# Reshaping a minibinder against a Ramlibacter lipocalin-like protein

An arginine projects from a strand of the target, a lipocalin-like domain-containing protein from Ramlibacter, and forms a positively charged patch with its neighbors. A 69-residue minibinder lays its first helix across this patch and also reaches nearby target loops. All structures and binding outcomes here are computed, not measured.

Target sequence: MKVWLPAALLAAGALVSTCQAPGTGIEVTSATGFVGDPESLLPGTWLRESKAEGVTTRRILVLGADHRFREAVRVVDATGRTADYAHEGTWLYDGTNLKRKYTSVNGQPPSRLNLPFATFQISFDSPREFRGVDHIHGNEIHYRRVASDTQL

Starting binder sequence: MKIDKVLVYEDGKLVVKPASEVKGEEIVTFIDKEQAEENLGEFIPKNVKDYVYKINEDGSIVVYVETEE

Structure prediction before any mutation:
Amino acid sequence: MKVWLPAALLAAGALVSTCQAPGTGIEVTSATGFVGDPESLLPGTWLRESKAEGVTTRRILVLGADHRFREAVRVVDATGRTADYAHEGTWLYDGTNLKRKYTSVNGQPPSRLNLPFATFQISFDSPREFRGVDHIHGNEIHYRRVASDTQL
Amino acid sequence: MKIDKVLVYEDGKLVVKPASEVKGEEIVTFIDKEQAEENLGEFIPKNVKDYVYKINEDGSIVVYVETEE
């Protein structure tokens, strides 16, 4: 079990003072990390948005305290056509990764050929935002907390 | 073009093989592009250097990968 400290409340002030610190660990550690328990922070409604080559994707991920999830995805292609998808499954946090297992893909069990898992190394910037990295392309992937009635 | 390999399950493991060597019913698909992106750093074989994808009608994808070999 990681020990959680409220050091994230200090992030705004500590970053600029590192220029005078003789030790490398004090100001970098306190300035660079949000301290919180991801297991307690993850339940909620989260939004991911992306746009590439004229295609826009909006994903609303609902992580339940009961370790079930639902997600809704809207894709708008370059011609303006939309497609909506809805999935369900279970989730857990293992201390490093948010792991999800899909049990329903558009209302049907995952096909035999689907990879039914998502394993995503995450870090929290605040209680309202977590991110991970696409390690192939180095892009940051952001989820931000939103209201439970947020629309696609 | 070197982006011609696909992901398959073999003996409970996710492995990379040339698409010409596998049947379509053996090729792993991803639920969508974003799910694939989340997995590529953690779940997909670490020797993947790049990828492209084909989007199926139901929104799922086949990922074609380039490896470091």

That arginine is the target's Arg48, and its companions are Arg59 and Arg100. Each candidate carries one or more replacements in the binder and is compared with the running best, initially the starting design.

## The helix over the arginine patch

With E34D+E42T+I55T, the modelled interface improves. In the binder's helix, Glu34 forms a salt bridge with target Arg59 and hydrogen bonds with Ser50 and Thr57. The shorter Asp34 gives up Thr57 but adds a salt bridge and a backbone hydrogen bond to target Arg48. Binder Thr42 rests against target Thr119, as Glu42 does, and also bonds to its backbone. Position 55, in the binder's third strand, has no steady target contact either way. This candidate alone cannot apportion credit, and all three replacements enter the running best.

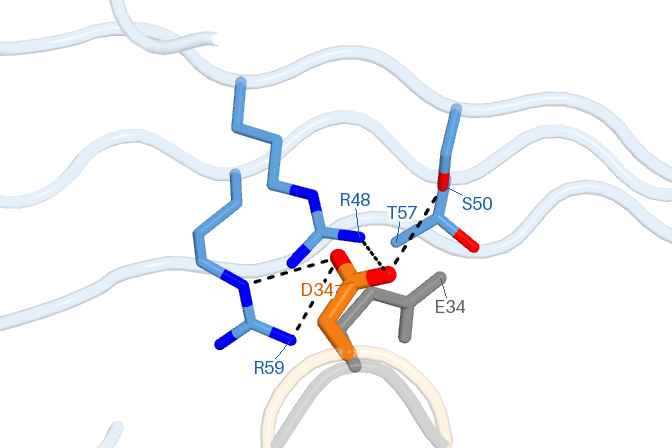
E34D is shown with target Arg48, Ser50, Thr57 and Arg59, the old side chain in gray, the new one in orange and target residues in blue. These views use one predicted model apiece and draw its polar contacts as dashes; the text follows the consensus of the predictions, so the two can differ.

The reversal D34E underperforms in silico. Glutamate still pairs with target Arg48 and Arg59, but the backbone hydrogen bond to Arg48 disappears, and packing shifts from Arg59 to Thr57. Since the charge is unchanged, aspartate's shorter reach probably seats the helix better. Asp34 stays.

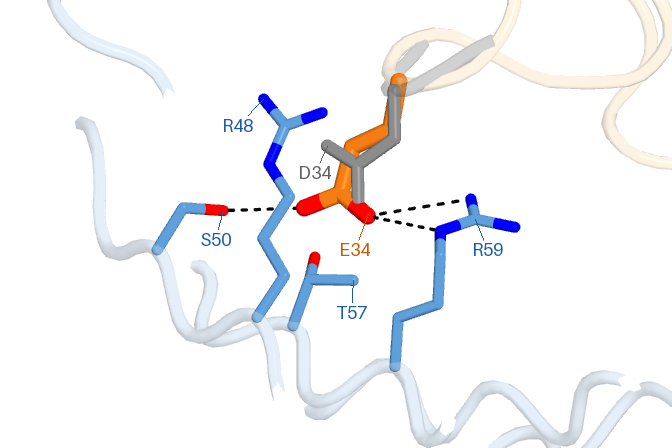
D34E is shown beside target Arg48, Ser50, Thr57 and Arg59.

## The binder's loop and the adjoining helix

F30R is predicted to bind far worse. Phe30, in the binder loop before the helix, lies against target Leu115, whereas the arginine candidate cannot be placed reliably on the target. A charged side chain is presumably a poor partner for leucine.

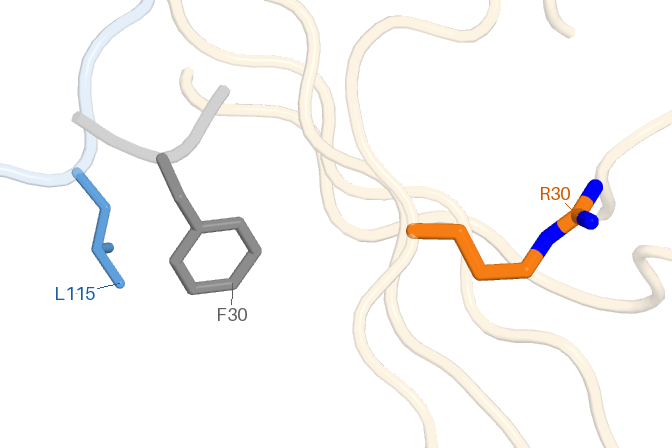
F30R is overlaid on the earlier pose, next to target Leu115.

Under Q35Y, the modelled interface deteriorates sharply. The binder's helical Gln35 touches target Tyr102 and Ala118 and hydrogen-bonds to the backbone of Leu115 and Phe117. Tyrosine yields no dependable binding arrangement, plausibly because its rigid ring cannot reproduce the amide's bonds.

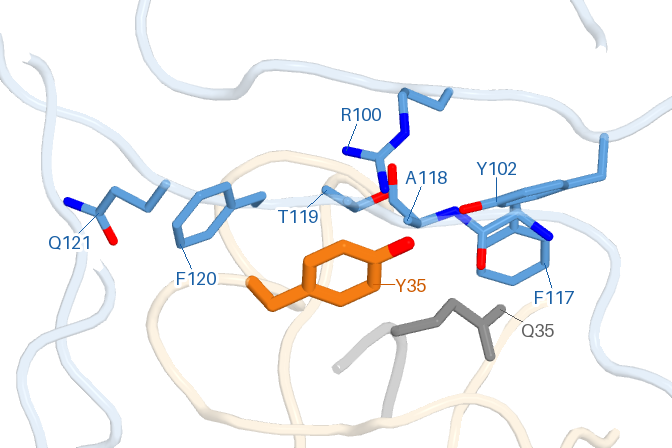
Q35Y is superimposed on the earlier pose, near target Tyr102, Phe117 and Ala118.

D32E greatly underperforms in silico. Asp32, in the binder's loop, forms a salt bridge with target Arg59, and with glutamate the binder's placement becomes uncertain. The added methylene may push the carboxylate out of position: conserving charge does not conserve geometry.

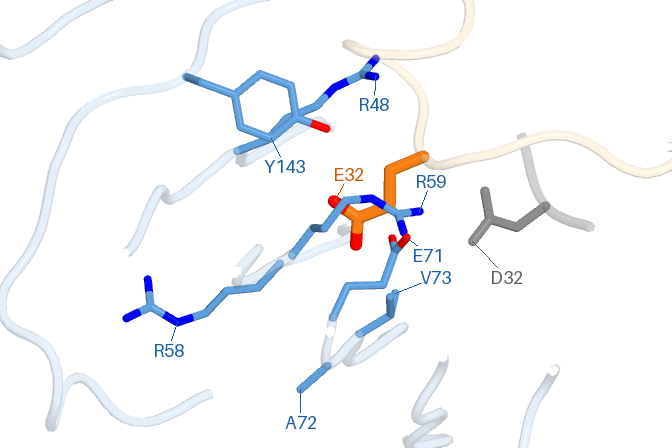
D32E is laid onto the earlier pose, with target Arg48, Arg59 and Val73.

N39D is predicted to diminish binding. The binder's helical Asn39 hydrogen-bonds to the backbone of target Phe117 and Thr119, and aspartate keeps only the Thr119 bond. Binder Asp34 also loses its bond to target Ser50. A likely cause is that aspartate, though similar in shape, lacks asparagine's hydrogen-bond donor.

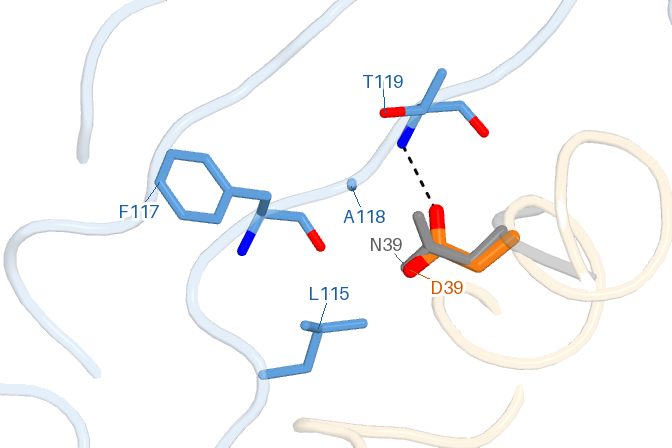
N39D appears with target Leu115, Phe117, Ala118 and Thr119.

The F30L candidate is predicted to bind much worse. No reliable complex emerges to show whether leucine could take over Phe30's contact with target Leu115. Together with the arginine result, this suggests that the ring's size or shape matters beyond simple hydrophobicity.

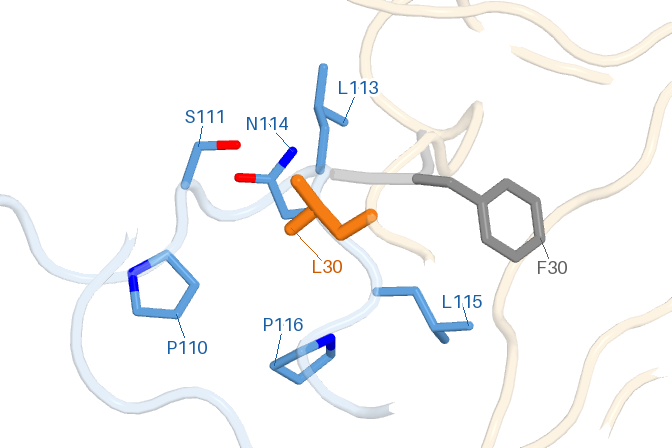
F30L is overlaid on the earlier pose, beside target Leu113, Asn114 and Leu115.

With T29D, the modelled interface deteriorates severely. The binder's loop residue Thr29 pairs backbone to backbone with target Leu113 and Leu115, with further hydrogen bonds to the Leu113 backbone and to Asn114. Aspartate leaves the binding mode unresolved, perhaps because a charged acceptor cannot stand in for threonine's hydroxyl. None of this section's replacements is kept.

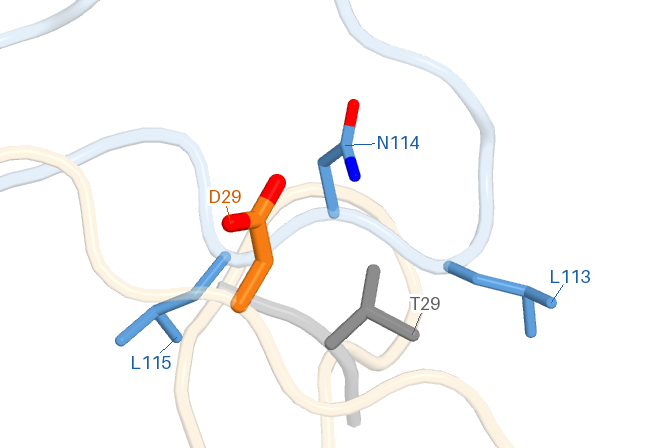
T29D is superimposed on the earlier pose, against target Leu113, Asn114 and Leu115.

## The surface between target Asp134 and the arginines

G41S is predicted to boost binding. Gly41, in the binder's helix, only grazes target Val133, Asp134 and His135, while serine settles against Asp134. Binder Glu37 loses its packing with target Asp134, and binder Glu38 with target Ile141. Serine may fill a small gap and make the helix less flexible. It joins the running best.

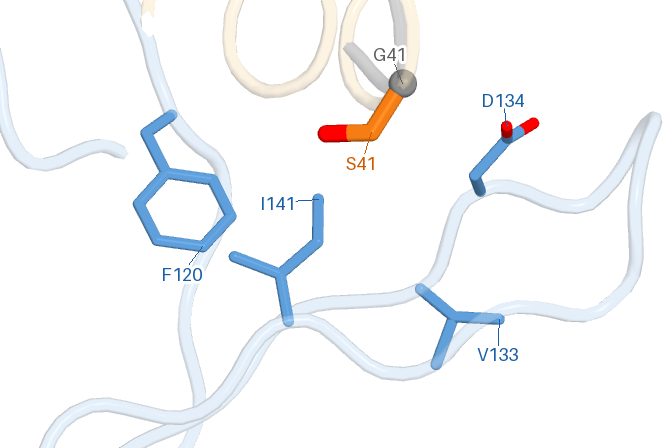
G41S is shown with target Phe120, Val133, Asp134 and Ile141.

D34W underperforms by a wide margin in silico. Tryptophan spreads over target Thr57, Arg58, Arg59 and Val73, but forfeits the salt bridges with Arg48 and Arg59 and the hydrogen bond to Ser50. Broader packing apparently cannot repay the lost polar interactions, so Asp34 remains.

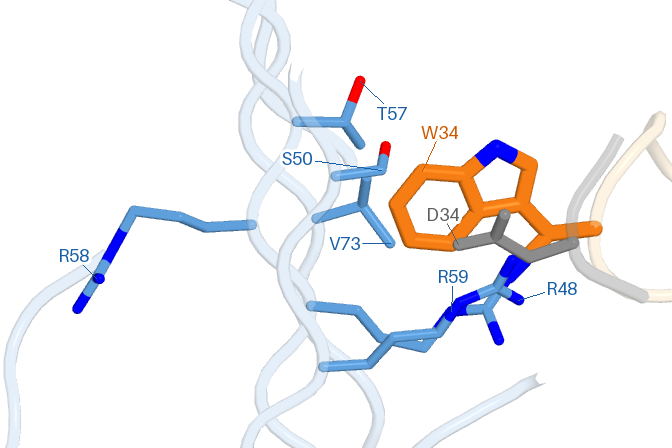
D34W appears among target Arg48, Ser50, Thr57, Arg58, Arg59 and Val73.

E25D+I31Y+E37P is predicted to bind far worse. In the running best, loop residue Glu25 only brushes target Leu113, Ile31 nestles among target His87, Tyr102, Val105 and Asn114, and helical Glu37 pairs with target Arg48. The candidate has no trustworthy placement and is dropped. Tyrosine could crowd its niche and proline could distort the helix, but the effects cannot be separated.

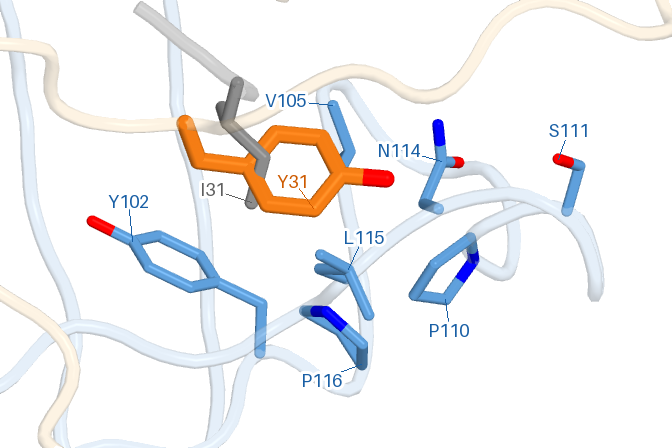
I31Y is shown near target Tyr102, Val105 and Asn114.

For D34T+E37M+I44L, the modelled interface deteriorates greatly. Binder Thr34 offers target Arg48 and Arg59 hydrogen bonds in place of salt bridges. Binder Met37 keeps Glu37's contact with target Ile141 but not its bridge to Arg48, which binder Glu38 loses too. In the following binder loop, Leu44 touches target Ile136 just as isoleucine does. Lost charge pairing is the likeliest explanation, though no replacement is isolated. The running best stands.

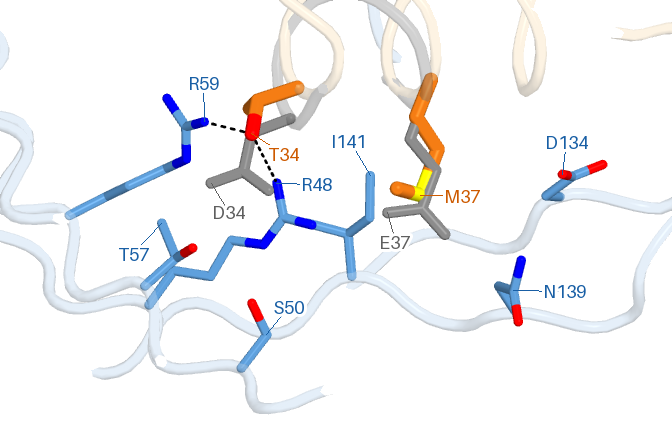
D34T+E37M is shown with target Arg48, Arg59, Asp134 and Ile141.

D34W+E37L+S41Y is predicted to diminish binding drastically. It removes acids that pair with target Arg48 and puts a large ring where serine meets target Asp134. Its new contacts are unknown because the complex is too uncertain. D34W is already costly alone, so this discarded candidate says little about the other two replacements.

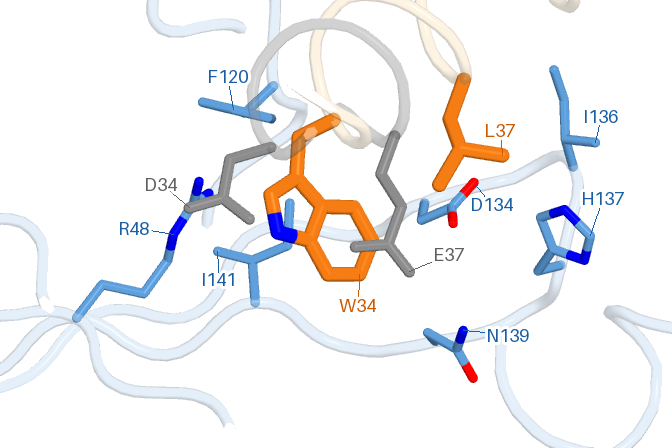
D34W+E37L appears with target Arg48, Phe120, Asp134 and Ile141.

S41D heavily underperforms in silico. Aspartate retains serine's contact with target Asp134 and adds hydrogen bonds to His135, but it brings negative charges close together. Farther away, binder Thr29 loses some contact with target Leu113 and Asn114. Repulsion probably outweighs the new bonds, and Ser41 is retained.

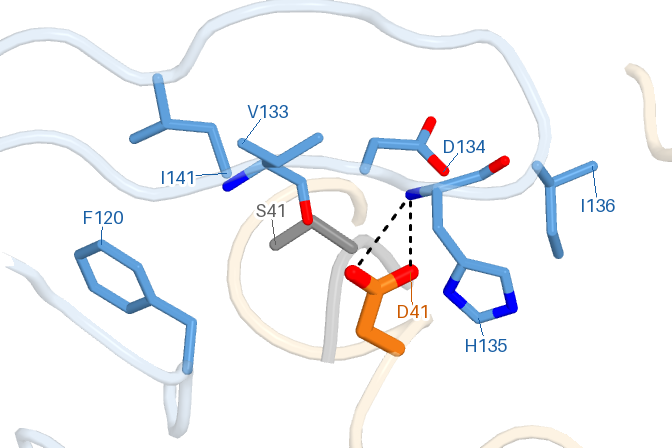
S41D is shown beside target Val133, Asp134, His135 and Ile136.

## The target backbone from Leu115 to Gln121

The reversal T42E is predicted to bind much worse. Binder Thr42 hydrogen-bonds to the backbone of target Thr119 and Gln121, whereas glutamate merely leans on Thr119. Binder Ser41 also loses its packing with target Asp134. This isolates the value of threonine, which likely comes from its short reach and its hydroxyl. Thr42 stays.

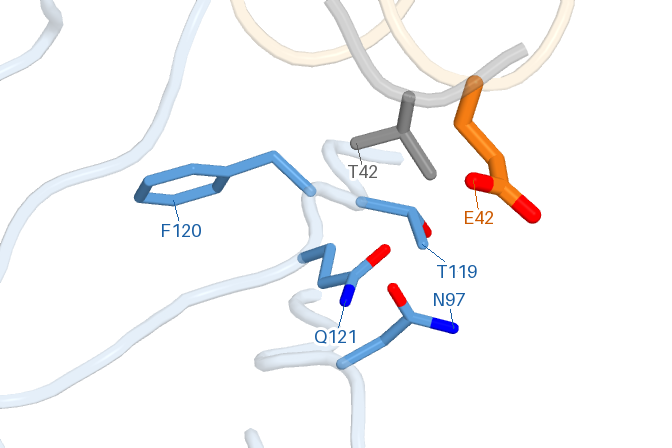
T42E appears with target Asn97, Thr119, Phe120 and Gln121.

With Q35W, the modelled interface deteriorates steeply. Binder Gln35 fits against target Tyr102 while bonding to the backbone of Leu115 and Phe117, and tryptophan gives no credible docked arrangement. As with tyrosine, a bulky ring seems unable to do the amide's job, so glutamine is kept.

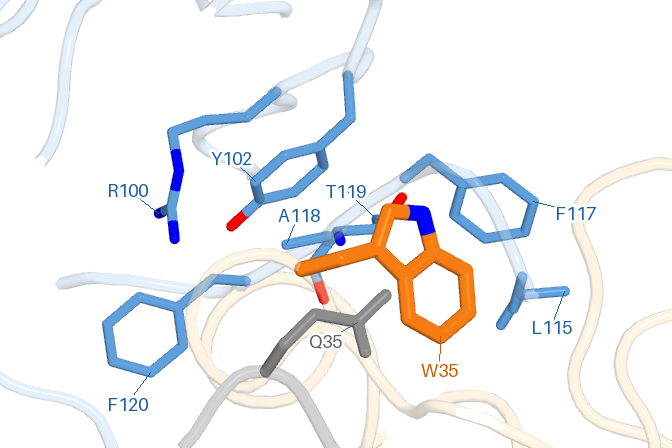
Q35W is laid onto the earlier pose, near target Tyr102, Leu115 and Phe117.

## The whole interface

The overall best design carries E34D+G41S+E42T+I55T and is predicted to bind far better than the start.

Final binder sequence: MKIDKVLVYEDGKLVVKPASEVKGEEIVTFIDKDQAEENLSTFIPKNVKDYVYKTNEDGSIVVYVETEE

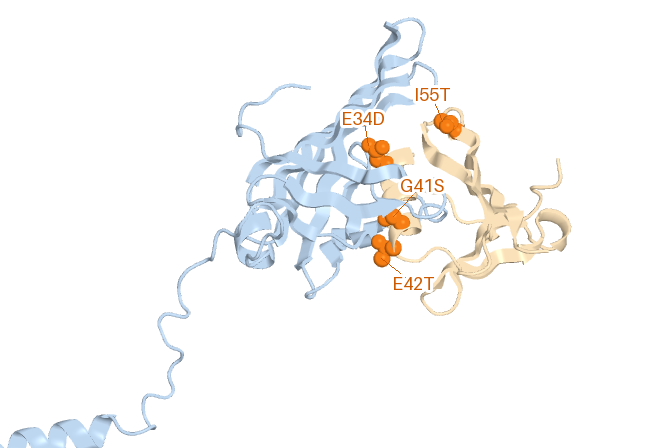
The final complex shows the target in pale blue and the binder in pale orange, with side chains that differ from the start as orange spheres.

The predictions favor an acidic binder face opposite target Arg48, Arg59 and Arg100. Aspartate is preferred to glutamate at binder positions 32 and 34, while Glu37 and Glu38 supply further salt bridges that are not tested individually. Along the target's exposed backbone, the favored binder residues are neutral hydrogen-bond donors: Thr29, Gln35, Asn39 and Thr42.

The models also favor the binder's aromatic Phe30 against target Leu115 and its small, uncharged Ser41 beside target Asp134. Binder Ile31, Ile44 and Tyr51 add packing, though their separate contributions, like that of Thr55, remain unknown. The changes predicted to be worth avoiding are removing acids from the face that meets the arginines, placing large rings at binder positions 34 or 35, and adding negative charge at positions 29, 39, 41 or 42.